Reading a minibinder interface, mutation by mutation

The starting design is a 79-residue minibinder that lays its first helix across the strands and neighboring loops of a DUF2116 family Zn-ribbon domain-containing protein from Flavobacteriia. Every structure and binding outcome here comes from computation, and none is measured.

Target sequence: MEKVCLCCKEKIKGRSDKKFCGDACRNEFHNTQNSPYNSLVRNTNRRLKKNYRILAEVALVGGKGRITKSNLIHKGFFFDLFTSIYKTQKGNDYYFIYDLGYLKIAPDLFVVVQKFK

Starting binder: QPRYPLHFEDAADEFYFDQKMRQAKAEYERRGRSREAFEEAYEEVDRFLRRRGLSLALVFGAPSEEEARRAFYEFLNAQ

Here is the predicted structure of the unmutated complex.
Amino acid sequence: MEKVCLCCKEKIKGRSDKKFCGDACRNEFHNTQNSPYNSLVRNTNRRLKKNYRILAEVALVGGKGRITKSNLIHKGFFFDLFTSIYKTQKGNDYYFIYDLGYLKIAPDLFVVVQKFK
Amino acid sequence: QPRYPLHFEDAADEFYFDQKMRQAKAEYERRGRSREAFEEAYEEVDRFLRRRGLSLALVFGAPSEEEARRAFYEFLNAQ
């Protein structure tokens, strides 16, 4: 059974629960894993991906995707997490995760749209 | 802001119209706002709308195609 360093992925030798090839790799791995900045970015990206996948499932139905607020809540949608706002000529503010957007059109109903580009 | 009010029953149709208009306006301006570019922009947007059960006349609330073309011209040339 071959063991590899968790940091550099090089083969390591040893009989114990050795996880790193040396102190430098061990320190780098812990600095990366324990960094508040890296943790925040990683967790934010995970939540953005979740939101995006939820909207993508809705957007594929007939080109006029709709979903209830109750269903979004059930799916764990993060309503305040988006990447941009698109204001139409009529003044509707669509909240976008990349190229997928959502707009409340009634108290418990959202429409989902996709940008052309 | 356009002079003519826009008529949509579905918010998604309004969104996609807005997207299409931004593309058409950019292409119209790129081609020097020529008469040929205008006619092509009108046909492109109207055809897009017709695939969705709409038309430029319906969206602008225009009583004729001539009125719709006038409204579209003003809309394309607005800041």

On helix 1, the binder's Phe15 and Tyr16 meet a largely hydrophobic target surface that includes Tyr86, Tyr94, Phe96, Val113 and Phe116. The binder's Asp10 and Asp13 face the target's Lys64, while its Glu14 and Asp18 hydrogen bond around the target's Thr88. Each trial mutates the running best, initially this design.

Trial 1. Once D13K/Y16N is introduced, the predicted interaction weakens sharply, and no reliable pose emerges. Both sites lie on helix 1. Asp13 forms a salt bridge with the target's Lys64, which a lysine would repel. Tyr16 covers the target's Val113 and Phe116 and hydrogen bonds to the Gln114 backbone, a reach that small, polar asparagine lacks. Either loss could be responsible.

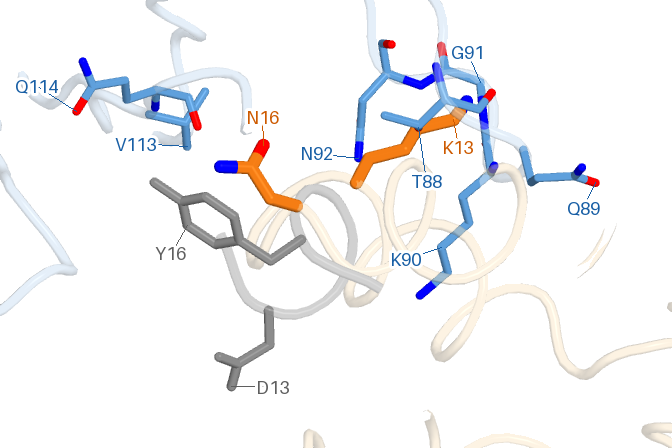
D13K/Y16N laid onto the starting pose near the target's Val113 and Gln114, with old side chains gray, new ones orange and target residues blue. Only one of the repeated predictions is pictured each time, with dashes for its possible hydrogen bonds; the text counts only contacts that most of the models share.

Trial 2. With P2S/A12N/S55D, binding would probably be severely compromised. Loop residue Pro2 only grazes the target's Gln89, and Ser55, in another loop, makes no lasting contact. Ala12 on helix 1 lightly touches the target's Tyr94, Val111 and Val113. Asparagine may sit poorly there, but the variant cannot be placed with confidence, and such sparse contacts do not explain so large a drop.

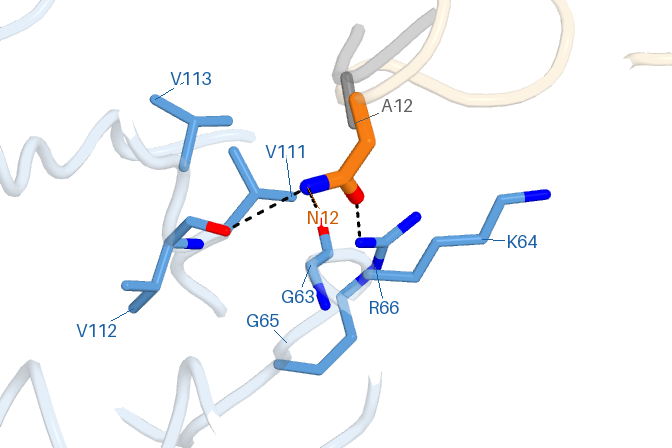
A12N with the target's Lys64, Arg66, Val111 and Val113.

Trial 3. The predicted change in binding for A11F/A12M is a decrease. At the start of helix 1, Phe11 keeps alanine's backbone hydrogen bond to the target's Tyr94 and adds packing against Asn92, Leu103 and Ile105. Met12 settles against the target's Val111. The contacts alone would suggest a gain, so added hydrophobic bulk is no guarantee of a better fit.

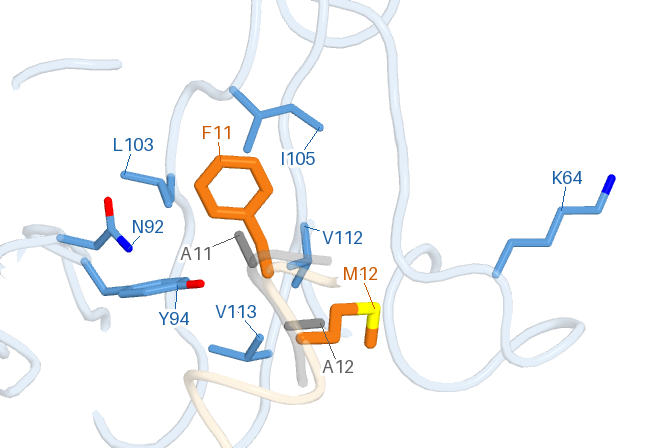
A11F/A12M with the target's Tyr94, Leu103 and Ile105.

Trial 4. The binder bearing P2A/R22H is predicted to engage the target about as tightly as the running best does. Ala2 brushes the target's Gln89 as proline did. On helix 1, His22 retains arginine's hydrogen bond to the target's Tyr86 but gives up packing on that ring and a bond to the Lys87 backbone. Those contacts appear dispensable. With no gain, the starting design stays.

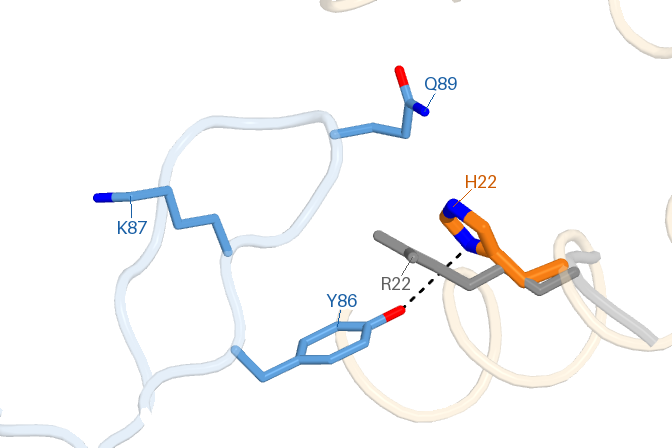
R22H with the target's Tyr86, Lys87 and Gln89.

Trial 5. Once Q1M/D10G/F15Q is in place, modelled binding falls steeply, leaving no dependable pose. Terminal Gln1 hardly meets the target, but Asp10, just before helix 1, pairs with the target's Lys64 and Arg66, and glycine removes that charge. Phe15 nestles among the target's Tyr86, Tyr94, Phe96, Val113 and Lys115, where a polar amide is probably a poor substitute for an aromatic ring.

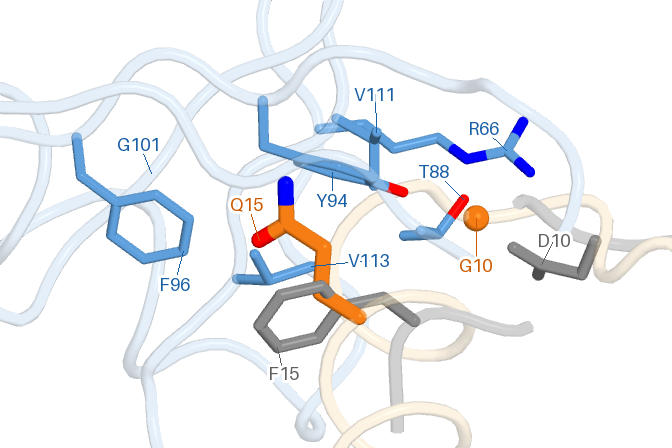
D10G and F15Q laid onto the starting pose, with the target's Arg66, Tyr94, Phe96 and Val113.

Trial 6. If D13S/Q19V were made, binding would probably suffer. Ser13 loses the salt bridge to the target's Lys64. Midway along helix 1, Val19 still packs against the target's Tyr86 and Phe116, but lacks glutamine's hydrogen bonds to Tyr86 and the Phe116 backbone and its contact with Lys115. The binder's Lys20 also leaves that phenylalanine. Greasy contact seemingly cannot make up for these combined losses.

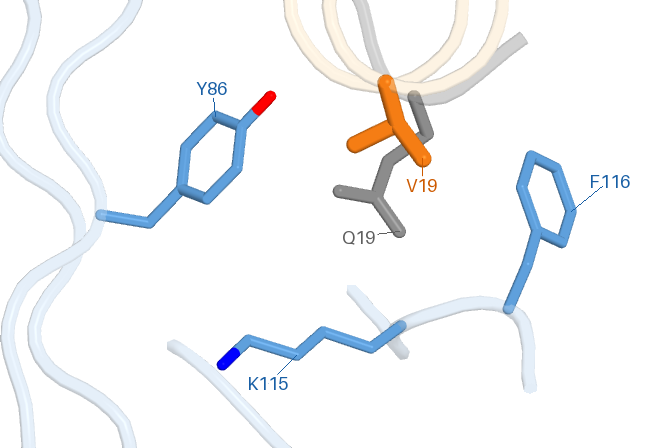
Q19V with the target's Tyr86, Lys115 and Phe116.

Trial 7. For F15L/K20H, the prediction is a large decrease in binding, with no trustworthy pose. Leucine keeps position 15 hydrophobic but lacks the broad, flat face that phenylalanine offers the target's aromatic cluster. Histidine replaces the flexible chain that Lys20, also on helix 1, rests on the target's Phe116. Shape may matter here as well as hydrophobicity.

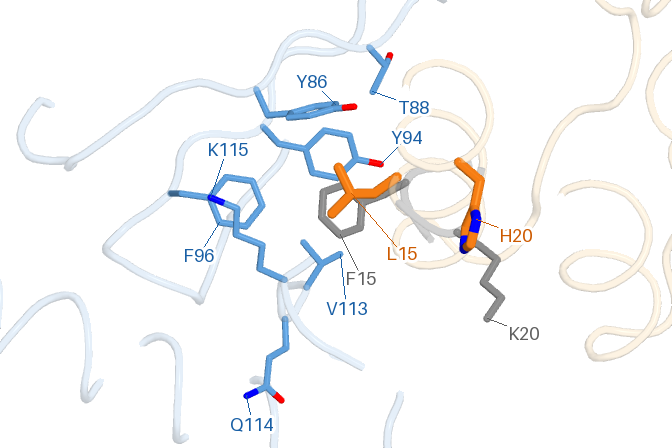
F15L/K20H with the target's Tyr86, Tyr94, Phe96 and Val113.

Trial 8. The binder bearing Q23K/F48A is expected to hold the target less tightly than the running best does. Gln23 on helix 1 and Phe48 on helix 2 both lean on the target's Phe116. Alanine removes most of one partner, and lysine brings positive charge near the target's Lys117. Either might hurt, though the pose is too uncertain to tell.

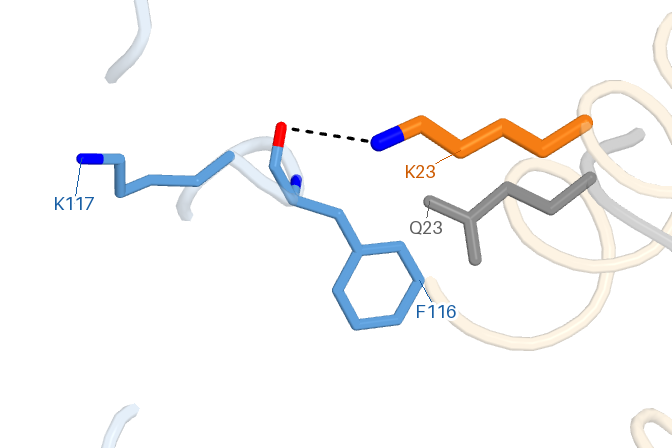
Q23K with the target's Phe116 and Lys117.

Trial 9. Once E14K/F48W is introduced, the computed interaction weakens greatly and the binder's position becomes uncertain. Glu14 on helix 1 hydrogen bonds to the target's Thr88 and Asn92 and lies against Lys90. Lysine cannot accept those bonds and would put like charges together. Tryptophan at 48 may also crowd the target's Phe116.

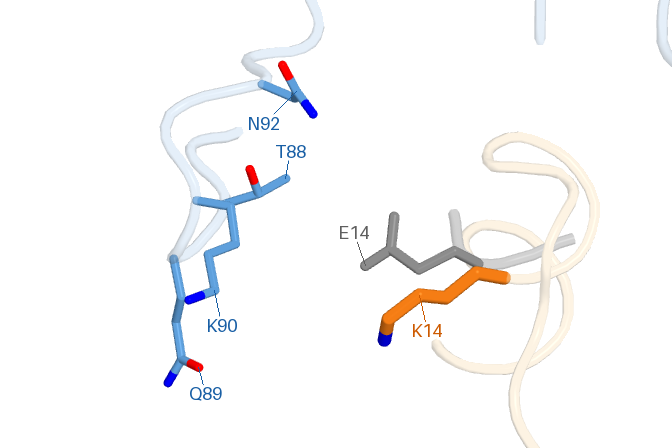
E14K with the target's Thr88, Lys90 and Asn92.

Trial 10. With Y16R/D18K, binding would probably be badly impaired, and no convincing pose is found. Arginine replaces the ring covering the target's Val113 and Phe116. Asp18, on the same helix, hydrogen bonds to the target's Tyr86 and Gln89 backbone and packs against Tyr86 and Thr88. Lysine there is longer and cannot accept hydrogen bonds. Both mutations also add positive charge facing a lysine-rich surface.

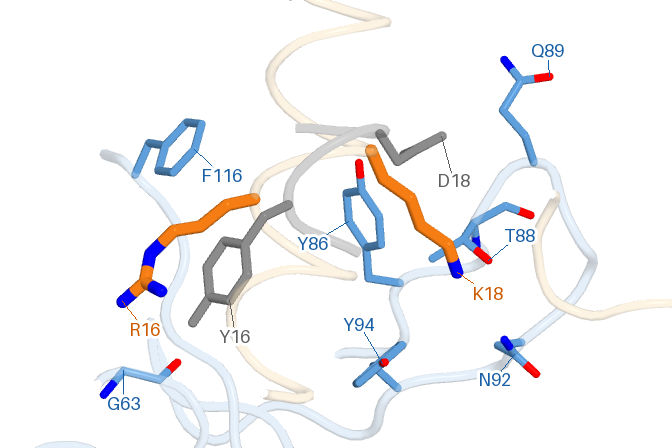
Y16R/D18K laid onto the starting pose, with the target's Tyr86, Thr88, Gln89 and Phe116.

Trial 11. Predicted binding for Q23R/E43R is essentially unchanged. Arg23 preserves the packing on the target's Phe116 and adds a hydrogen bond to the Lys117 backbone, while position 43 on helix 2 has no persistent target contact before or after. Positive charge is apparently tolerated at 23, but the extra bond brings no evident gain, and the pair is not kept.

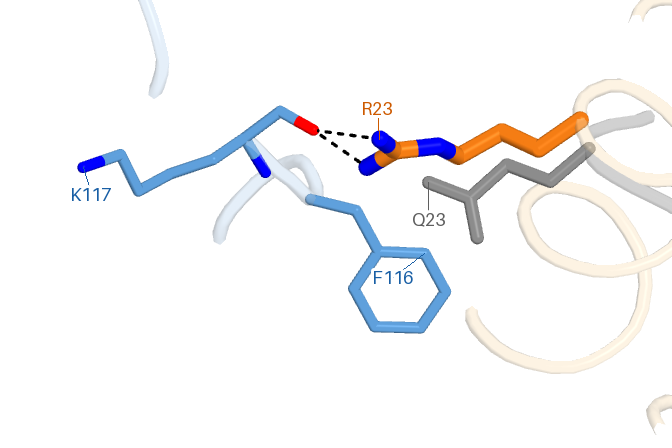
Q23R with the target's Phe116 and Lys117.

Trial 12. The binder bearing E14L/D18E is predicted to engage the target far less tightly than the running best does, without a settled pose. Leucine cannot reproduce Glu14's hydrogen bonds to the target's Thr88 and Asn92. Glutamate keeps the charge at 18, but its extra carbon could misalign the bonds to the target's Tyr86 and Gln89.

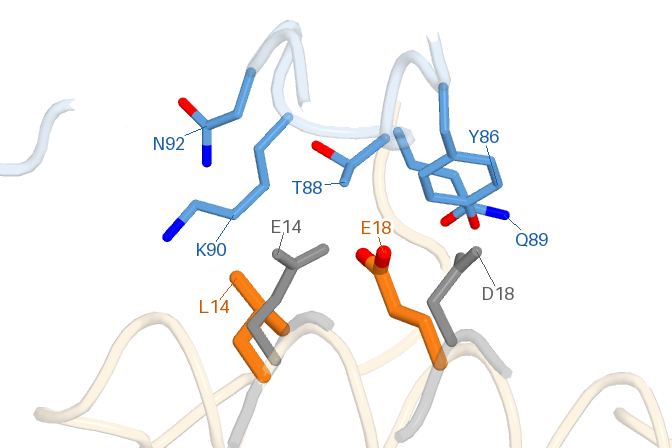
E14L/D18E with the target's Tyr86, Thr88, Gln89 and Asn92.

Trial 13. Once F15L/R52N is made, predicted binding drops heavily and no pose is reliable. Replacing Arg52 on helix 2 removes a positive charge near the target's Lys64, which should if anything ease repulsion. Suspicion therefore falls on Leu15, shared with trial 7, although it is never tested alone.

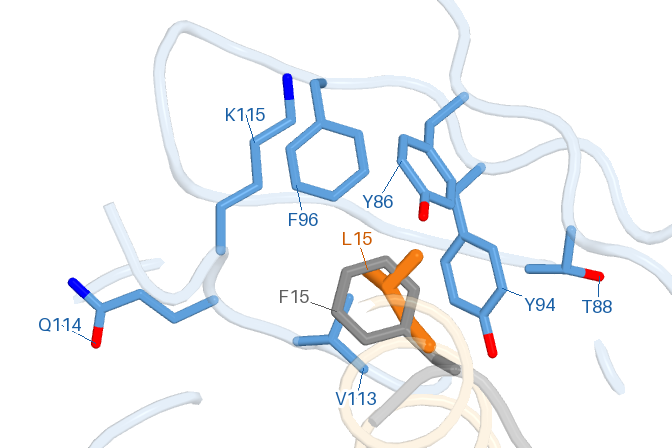
F15L laid onto the starting pose, with the target's Tyr86, Tyr94, Phe96 and Val113.

Trial 14. If F8L/F48R were made, binding would probably be weaker. Loop residue 8 goes from no stable contact to skimming the target's Lys90, and Arg48 still packs on the target's Phe116. The binder's Gln19 trades its side-chain contacts with the target's Tyr86 for a backbone hydrogen bond. These shifts do not clearly explain the decline; losing the rings might disturb the binder's own packing.

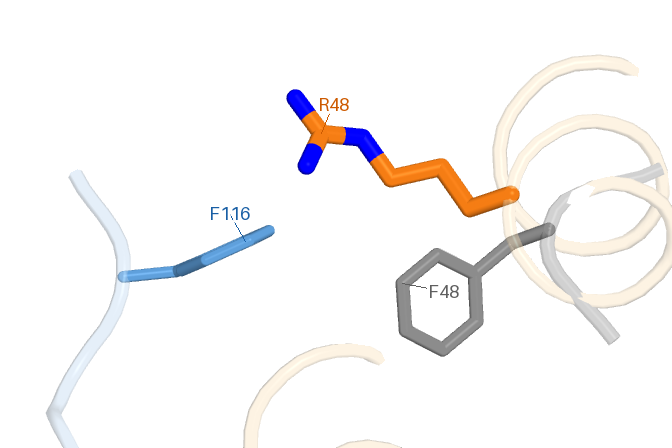
F48R with the target's Phe116.

Trial 15. The computed effect of D18N/F48W is a large loss of binding, with the pose unresolved. Asparagine has aspartate's size but lacks its charge and swaps an accepting oxygen for a donor, possibly upsetting the bonds to the target's Tyr86 and Gln89. Trp48 also appears in trial 9, however, and could be the cause in both.

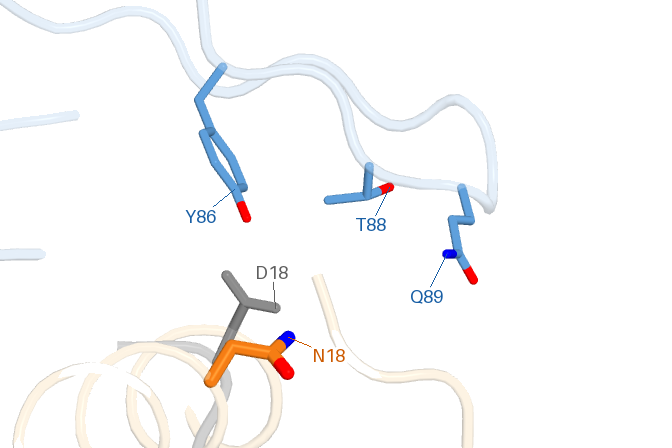
D18N with the target's Tyr86, Thr88 and Gln89.

Trial 16. The binder bearing L6F/A12E is predicted to engage the target more tightly than the running best does. In the N-terminal loop, Leu6 only grazes the target's Lys90, whereas Phe6 hydrogen bonds to it through its own backbone. Glu12 packs on the target's Lys64 and forms a salt bridge with Arg66. Unlike the asparagine and methionine tried there, it complements this positive patch, a plausible contribution. Both mutations carry forward.

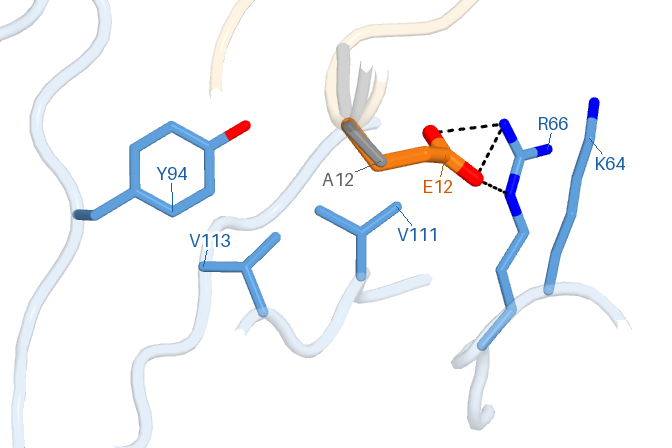
A12E with the target's Lys64, Arg66 and Val111.

Trial 17. Once R3P/H7E is added, the modelled interaction strengthens. In the same loop, Pro3 packs against the target's Gln89, which arginine scarcely reaches. Glu7 forms a salt bridge with the target's Lys90, where histidine has no regular partner. The binder's Glu12 gains packing on the target's Val111, while its Pro2 and Tyr4 lose contacts with Gln89. Better charge matching or a stiffer loop could account for the gain, and this variant becomes the running best.

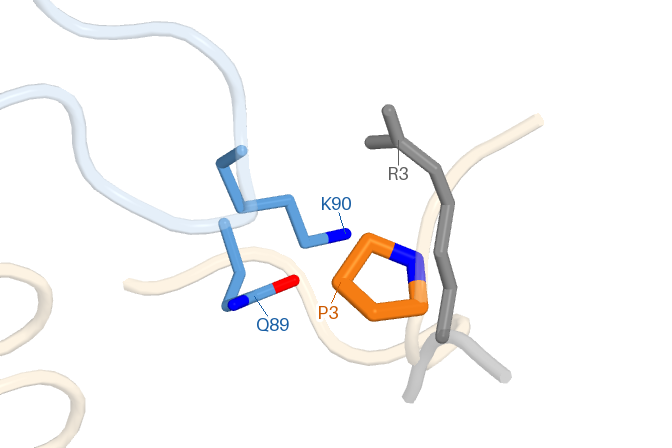
R3P with the target's Gln89 and Lys90.

Trial 18. With R22K/Q23R/F75Y, binding would probably improve. Lys22 keeps the bond to the target's Lys87 backbone and shifts its packing from Tyr86 to Gln89, giving up the Tyr86 hydrogen bond. Gln23 by now scarcely touches the target's Phe116, whereas Arg23 packs on it and bonds to the Phe116 and Lys117 backbone. On helix 4, Tyr75 keeps phenylalanine's packing on the target's Gln89 and adds a hydrogen bond to it, as does the binder's Asp18. Gln19 rearranges as in trial 14, so that shift does not track the outcome. Since Q23R brings no evident gain in trial 11, the benefit may depend on its companions or the changed background. All three are kept.

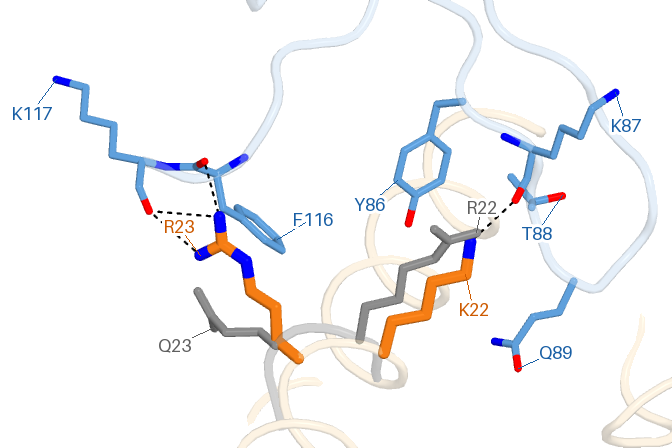
R22K and Q23R with the target's Lys87, Gln89, Phe116 and Lys117.

The best design overall carries R3P/L6F/H7E/A12E/R22K/Q23R/F75Y. It has a confidently modelled interface and is predicted to bind far better than the starting design.

Final binder: QPPYPFEFEDAEDEFYFDQKMKRAKAEYERRGRSREAFEEAYEEVDRFLRRRGLSLALVFGAPSEEEARRAFYEYLNAQ

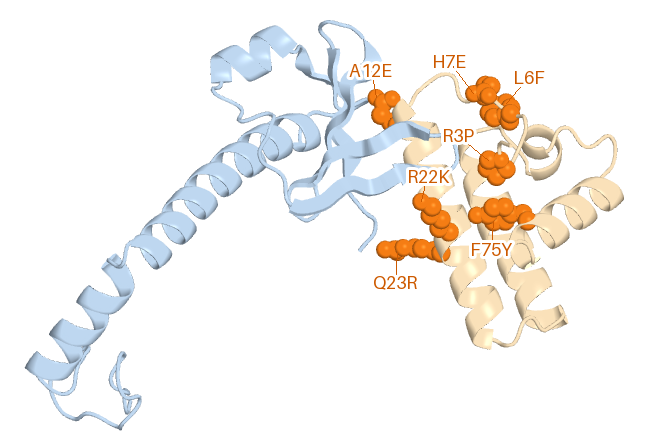
The final complex, with the target pale blue, the binder pale orange and side chains that differ from the start as orange spheres.

The predictions favor a binder whose first helix presents an aromatic center: Phe15 against the target's Tyr86, Tyr94 and Phe96, and Tyr16 over its Val113 and Phe116. Around that center they favor acids, with binder positions 10, 12 and 13 facing the target's Lys64 and Arg66, position 7 facing its Lys90, and Glu14 and Asp18 hydrogen bonding around its Thr88. At the rim, they favor long polar side chains at 19, 22 and 23 that reach the target's backbone, with Pro3 and Tyr75 against its Gln89.

The predictions argue against replacing the aromatic rings at 15, 16 and 48, reversing or removing the helix's negative charges, altering Asp18 even conservatively, and enlarging 11 and 12 together with hydrophobic groups. Because every trial combines mutations, these preferences are inferences from the overall pattern.